A phenylalanine on one of the target's helices was the hub of this site, surrounded by binder side chains and set in a hydrophobic strip with charged residues at either end. The target was a helix-turn-helix domain-containing protein from Clostridia, and the binder a 70-residue minibinder with three helices. Every structure and effect described here was computed rather than measured.

Target sequence: MEIYERIKRLRKNTLHLSQTEFGQRLGVSRSVIANIELNVLARPDQKEPLYKLICKEFHVNYDWLISGKGQPFSEDLEEDEYVRATAEIDIKDPKARRAIIDYWHLTNEDKELFWKFMDRFAKKEQED

Starting binder: GKEEAEAFIEKLAKGARETYEASGRKNVDKRVEFLREQFREIFELKPDPKRAMLLASIFFPFSMEYVRNN

Here is the predicted structure of the unmutated complex.
């Protein structure tokens, strides 16, 4: 699998972003994203900075993007997922953003009670 | 009062039913009833209805997101 094919799969299948949305996150136009995914950027100095920016913005392992070896995301996967999730919540889910703020403002007693109910709920749902 | 708490719980239960039905889950009636029982327990543990509603309002969206992703 080539680099440009991994970029397309990352954008479309893993992140579920349009070319426009992907470009907006990276500070480039949709046409730049389309060109990189079609492998039509001719200059190496145009490709490498964009690859590094993709890895930085989406917390993707550079060696995976370039060579296909290893995992696409770091060994600190939970921290990387947290950063991505909170960024998407800020943009796409104002109810979830409010819920996070409201949780943060709970007393320690109420935070513990919240997790008691969440744990009980999750266990019940697993009993399908 | 009690009627206000039950009205709030039923509003959340309607939203939960919609989420379960959209997810293709079986036994929706039983799952929604379990959630009603959880919400009632929150109101029993937190006599101040504003605090009970706050806790339920935080619990509801996270529990529904769990359903969507599992």
């Amino acid at each position: 699998m080539e680099i440009y094919e991994r970029i397309k799969r990352l954008r479309k299948n893993t992140l579920h972003l349009s070319q426009t949305e992907f470009g907006q996150r990276l500070g480039v136009s949709r046409s730049v994203i389309a060109n990189i995914e079609l492998n039509v950027l001719a200059r190496p100095d145009q490709k490498e900075p964009l690859y590094k920016l993709i890895c930085k913005e989406f917390h993707v392992n550079y060696d995976w993007l370039i060579s296909g070896k290893g995992q696409p995301f770091s060994e600190d996967l939970e921290e990387d997922e947290y950063v991505r999730a909170t960024a998407e919540i800020d943009i796409k889910d104002p109810k979830a953003r409010r819920a996070i703020i409201d949780y943060w403002h709970l007393t320690n007693e109420d935070k513990e009670l919240f997790w008691k109910f969440m744990d009980r709920f999750a266990k019940k749902e697993q009993e399908d | 009062g009690k009627e206000e708490a039950e009205a709030f719980i039923e509003k959340l239960a309607k939203g939960a039913r919609e989420t379960y039905e959209a997810s293709g889950r079986k036994n929706v009636d039983k799952r929604v009833e379990f959630l009603r029982e959880q919400f009632r327990e929150i109101f029993e543990l937190k006599p101040d209805p504003k605090r009970a509603m706050l806790l339920a309002s935080i619990f509801f969206p996270f529990s529904m997101e769990y359903v969507r992703n599992n």

That phenylalanine was the target's F117. The binder's helices 2 and 3 covered it and neighbouring L113, F114, M118 and F121, while polar side chains reached the target's D110 at one end and E125 at the other.

Following the binder mutations E41→Y, I42→M and L54→Y, predicted binding was essentially unaltered. Y41 and M42 still lay against the target's F117, and Y54 against its D102 and L106. The salt bridge from position 41 to the target's R120 disappeared, as did some nearby packing. With no new partners for the substituted residues, the starting design stayed in place.

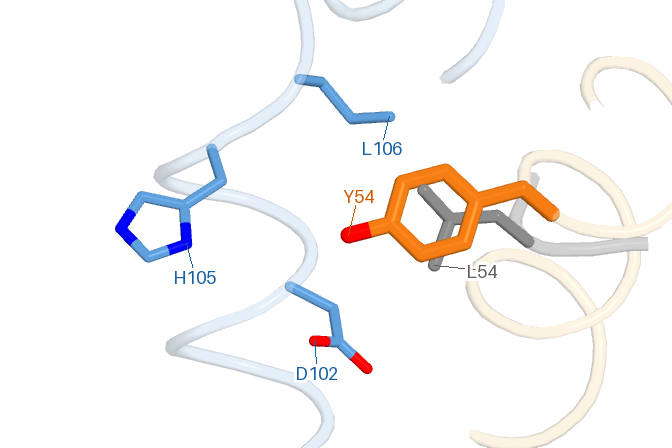
L54→Y beside the target's D102, H105 and L106, with the old side chain in gray, the new one in orange and target residues in blue. These views use one predicted model apiece and draw its polar contacts as dashes; the description keeps to bonds found in a majority of the models.

Computationally, the variant carrying Q38→M, F62→L and S63→F bound comparably to the starting design and was not kept. M38 traded a hydrogen bond to the target's R120 for contact with F121, and F63 spread onto F117 and M118. The smaller L62 retained F114 but let go of A99 and M118, so gains and losses may have cancelled.

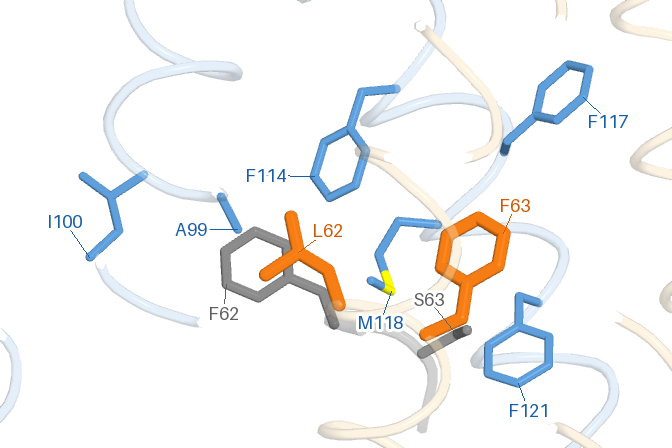
F62→L and S63→F with the target's A99, F114, F117, M118 and F121.

The K46→Q mutant was expected to bind far less avidly than the starting design. From the loop between helices 2 and 3, K46 had formed a salt bridge with the target's D110 and rested on L113. Glutamine lacks the charge for that bridge, but the variant could not be placed reliably on the target, leaving the cause uncertain.

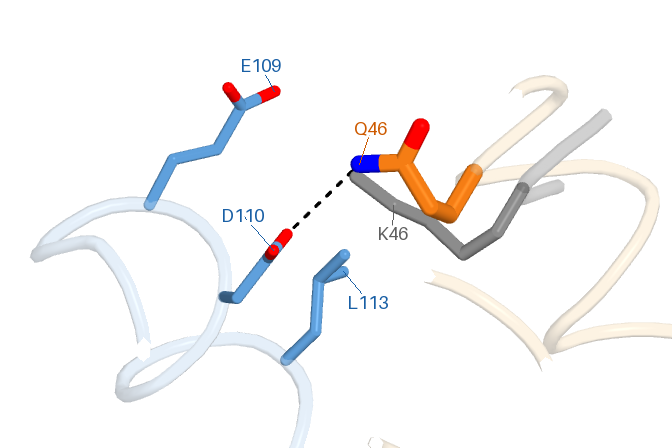
K46→Q near the target's E109, D110 and L113.

With I42→M alone, the modelled grip on the target was tighter, and this became the best design so far. Both side chains, on helix 2, touched the target's F117. Elsewhere, the binder's K46 gained a salt bridge to E109, while its L45 and L55 left L113. Flexible, unbranched methionine may have fitted the ring better, though the contacts did not settle this.

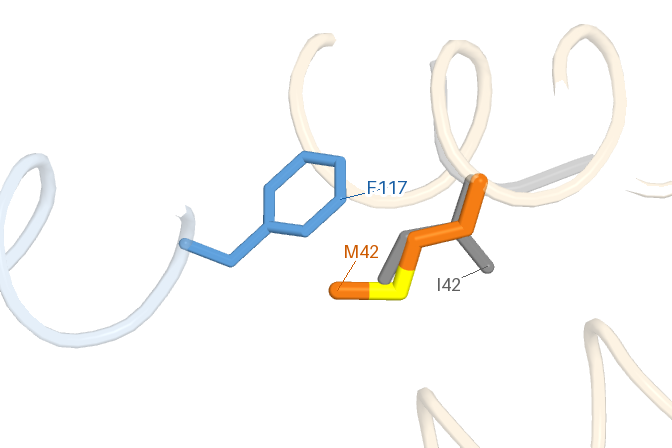
I42→M beside the target's F117.

The I58→L mutation was predicted to leave affinity about the same and was not adopted. Leucine at this helix 3 position kept the target's Y103, L106 and F114 and exchanged D102 for A99, while the binder's F59 lost touch with F114. The two equally sized hydrophobic residues appeared interchangeable here.

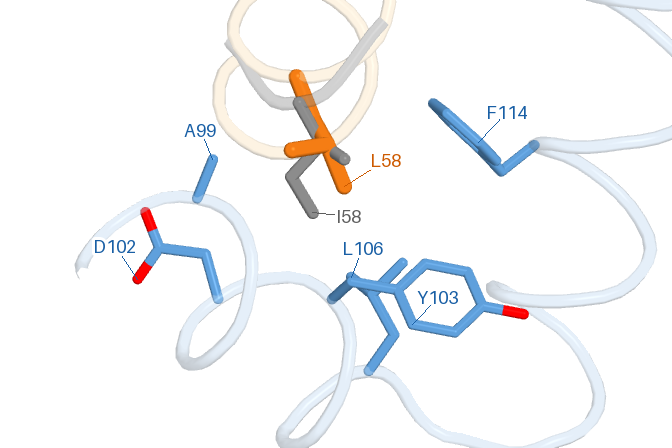
I58→L among the target's A99, D102, Y103, L106 and F114.

With R31→Q, the predicted complex seemed far more loosely bound, and no dependable arrangement emerged. R31, on helix 2, had made salt bridges to the target's E125 and D128. A shorter, neutral glutamine can make neither, which suggested that this acidic end needed a positive partner.

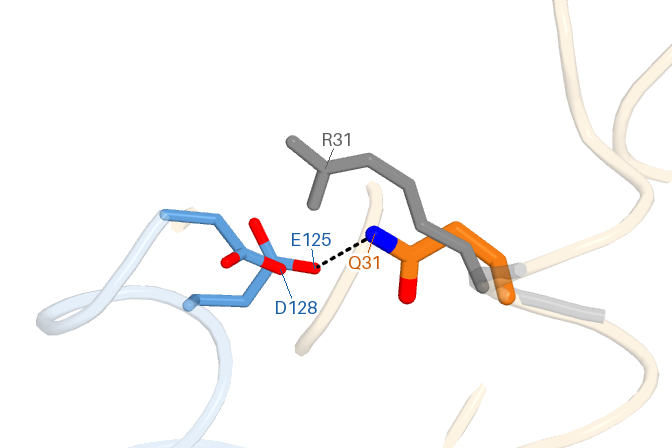
R31→Q near the target's E125 and D128.

Following Y20→K, computed binding was sharply reduced, and the binder's position on the target became uncertain. Y20 had reached from helix 1 to lie against the target's E125 and hydrogen-bond to it. Lysine might look a natural partner for glutamate, but charge apparently could not replace the ring and its well-placed hydroxyl.

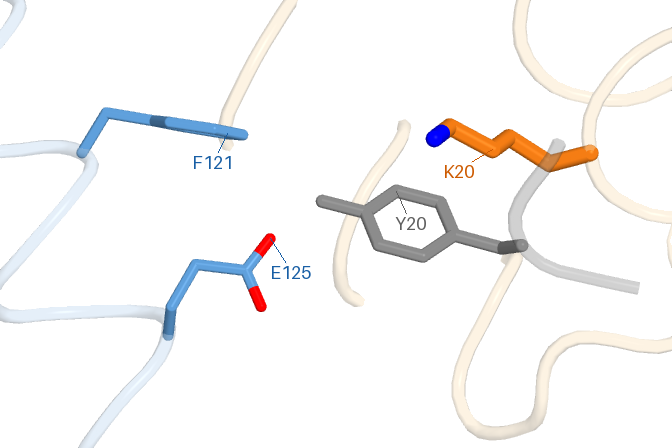
Y20→K near the target's F121 and E125.

Computationally, the binder carrying F59→R bound much less favorably than the best design so far, with no trustworthy binding geometry. F59, on helix 3, had nestled among the target's F114, F117, M118 and F121. Arginine would put a charge in these oily surroundings, probably shedding its water with nothing to compensate.

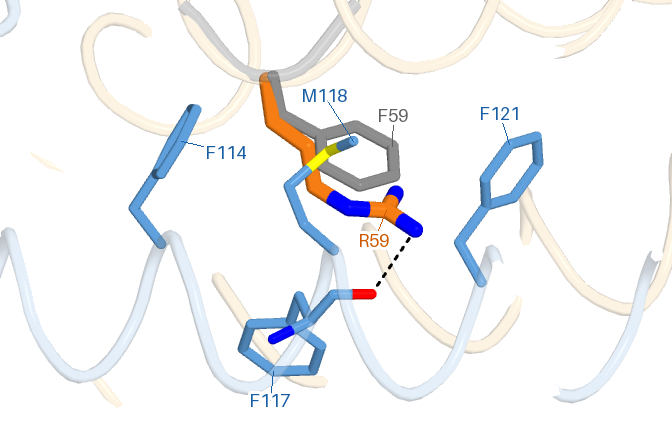
F59→R with the target's F114, F117, M118 and F121.

The K46→Q mutant, now built on the M42 design, was expected to bind about as avidly as the best design so far and was set aside. Salt bridges to the target's E109 and D110 gave way to a hydrogen bond to D110. The binder's L45 and L55 regained L113, while its Y66 lost A122 and Q126. The charge at 46 was therefore not needed in every background, although the contacts did not explain why M42 made such a difference.

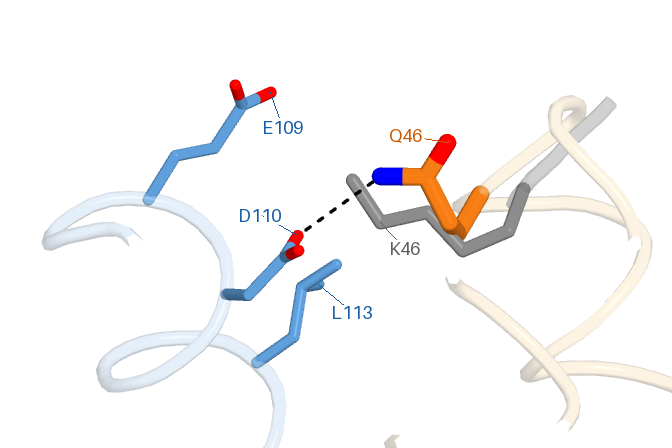
K46→Q in the M42 design, near the target's E109, D110 and L113.

The P61→F variant's predicted grip was tighter than before, making it the best design so far. Proline, in helix 3, had only grazed the target's A99, whereas phenylalanine lay across K95, A96 and A99. Small alanines and the hydrocarbon stem of a lysine can offer a ring a flat resting place, and removing proline may also have steadied the helix. The gain came even though the binder's F59 lost F114 and its Y66 lost A122 and Q126.

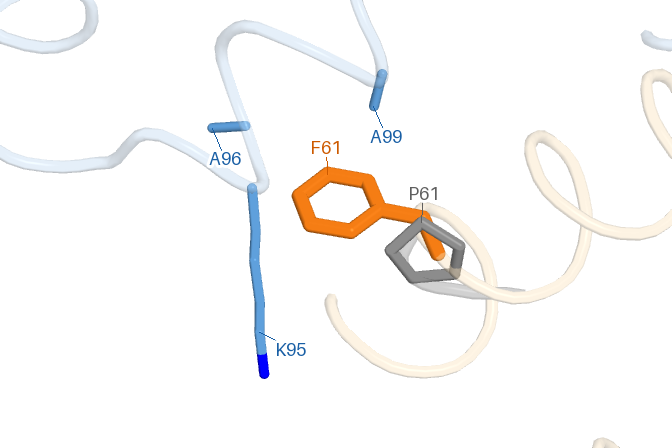
P61→F beside the target's K95, A96 and A99.

Together, R51→Y, F61→W and F62→N severely compromised predicted affinity. Y51, like the arginine in this background, hardly reached the target's D110. W61 lost K95, N62 lost A99, and the binder's K46 lost its salt bridge to E109. Placing polar asparagine against the target's F114 and M118 was a plausible cost, but no mutation could be singled out.

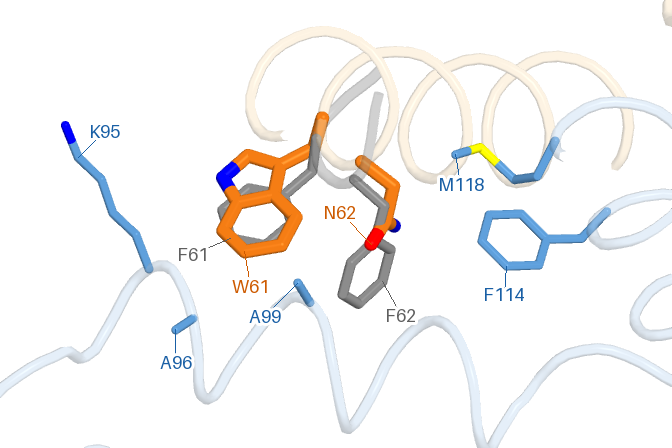
F62→N and F61→W with the target's K95, A96, A99, F114 and M118.

With S63→T, the modelled complex seemed just as tightly bound, and serine was retained. Threonine's extra methyl group evidently fitted, as this helix 3 residue now touched the target's M118 as well as F121. Elsewhere, the binder's F34 gained F121 and its Y20 ceased to lie against E125. Added contact did not automatically mean a better prediction.

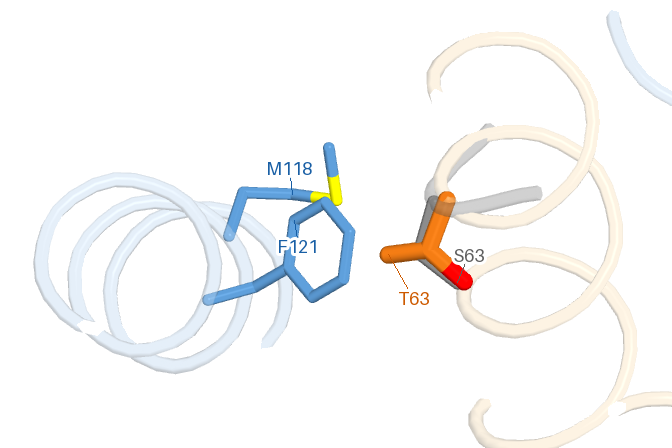
S63→T beside the target's M118 and F121.

Following A7→K, K46→Q and I58→T, predicted binding was enhanced, and all three were carried into the new best design so far. Position 7, on helix 1, made no lasting target contact either way. Q46 again replaced salt bridges with a hydrogen bond to the target's D110, and the smaller T58 kept Y103 and F114 while releasing D102 and L106. The binder's L45, L54 and F59 picked up L113, H105 and F114, respectively. The helices may have settled more closely, but credit could not be assigned to any one mutation.

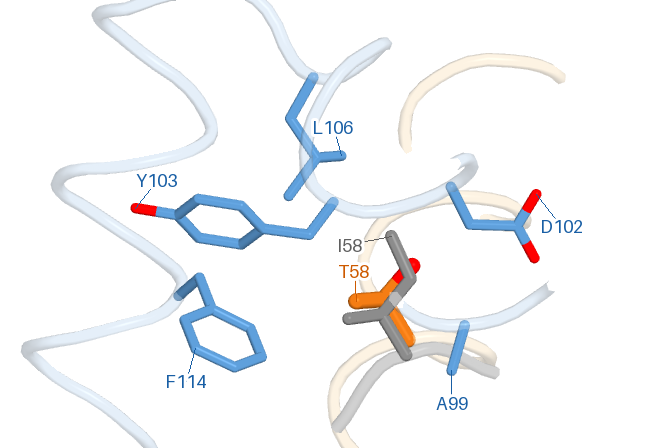
I58→T among the target's A99, D102, Y103, L106 and F114.

Computationally, the variant carrying R51→M, L55→M and V67→L bound less favorably than the best design so far. By now, R51 on helix 3 was hydrogen-bonding to the target's T107 and forming salt bridges with E109 and D110, all of which methionine traded for contact with L106. M55 added F117, and L67 settled against F121 and E125. The lost polar network may have outweighed the extra packing, though these mutations were not tested separately.

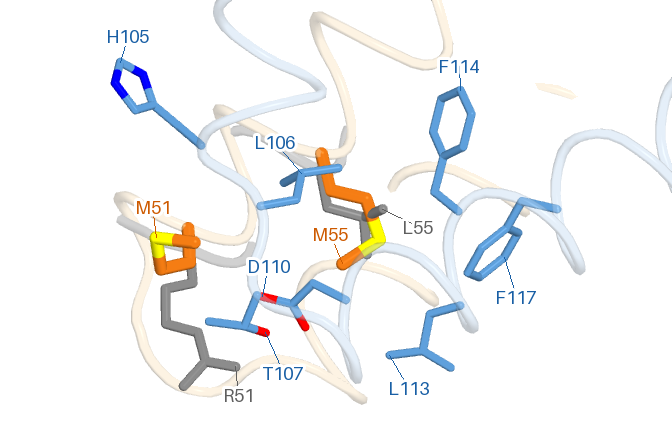
L55→M and R51→M with the target's L106, T107, D110, L113, F114 and F117.

The mutant with F61→L, F62→Y and M64→V was expected to bind less avidly than the best design so far. L61 held only the target's A99, giving up K95 and A96. Y62 added contact with Y103 and a hydrogen bond to the backbone of A99, while V64 lost methionine's faint touch on F121. Reduced coverage at 61 fitted the earlier benefit of phenylalanine, but burying a hydroxyl at 62 could also have been costly.

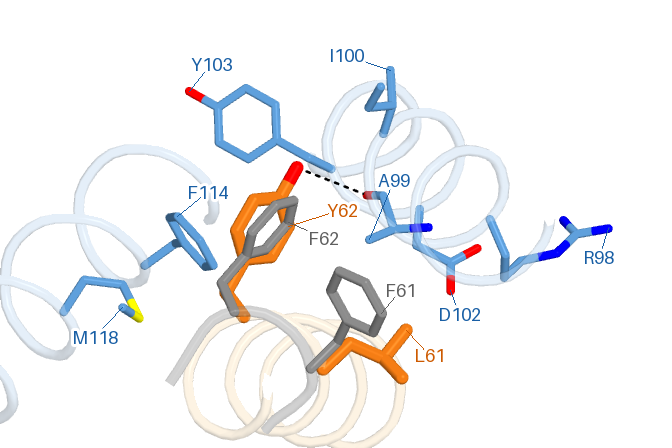
F62→Y and F61→L with the target's A99, Y103, F114 and M118.

The L54→F variant's modelled grip was looser than before, so leucine stayed. Both residues, on helix 3, met the target's D102, H105 and L106, and the contacts therefore did not explain the loss. A rigid ring may have fitted poorly in this background, although tyrosine had been tolerated here among other mutations in the first variant.

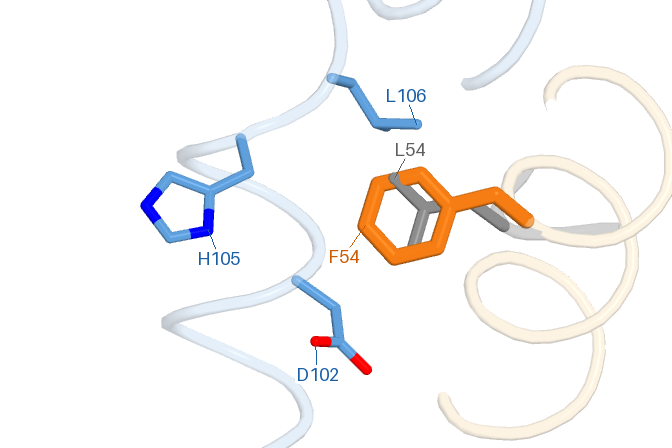
L54→F beside the target's D102, H105 and L106.

The best design overall carried A7→K, I42→M, K46→Q, I58→T and P61→F. It was predicted to bind far better than the starting design, with a confidently modelled interface.

Final binder: GKEEAEKFIEKLAKGARETYEASGRKNVDKRVEFLREQFREMFELQPDPKRAMLLASTFFFFSMEYVRNN

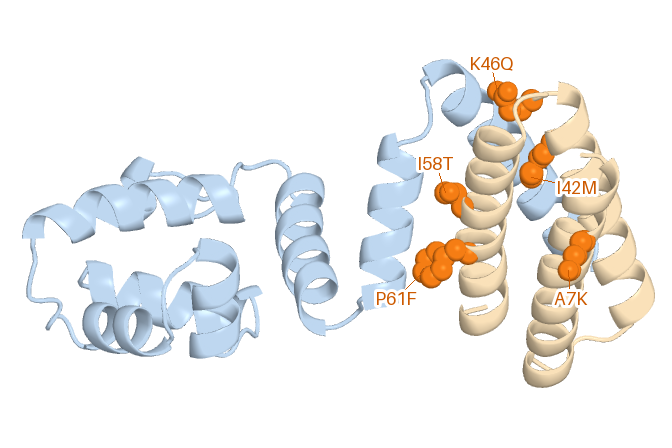
The final complex, with the target in pale blue, the binder in pale orange and side chains that differ from the start as orange spheres.

For this target, the predictions favored hydrophobic cover over the strip from L113 to F121, centred on the binder's F59 and supported by its M42, L45, L55 and F62. They also favored phenylalanine at binder position 61, over the target's K95, A96 and A99, and leucine at 54. Position 58 accepted isoleucine, leucine or, alongside other mutations, threonine.

At the acidic ends, the preferred designs had the binder's Y20 and R31 facing the target's E125, and its R51 facing E109 and D110. Position 46 could be neutral glutamine once M42 was present. The predictions argued against a charge at 59, the loss of the tyrosine at 20 or the arginine at 31, and phenylalanine at 54. More tentatively, since the evidence came from combined mutations, they discouraged polar groups at 62 and trading R51 for hydrophobic packing.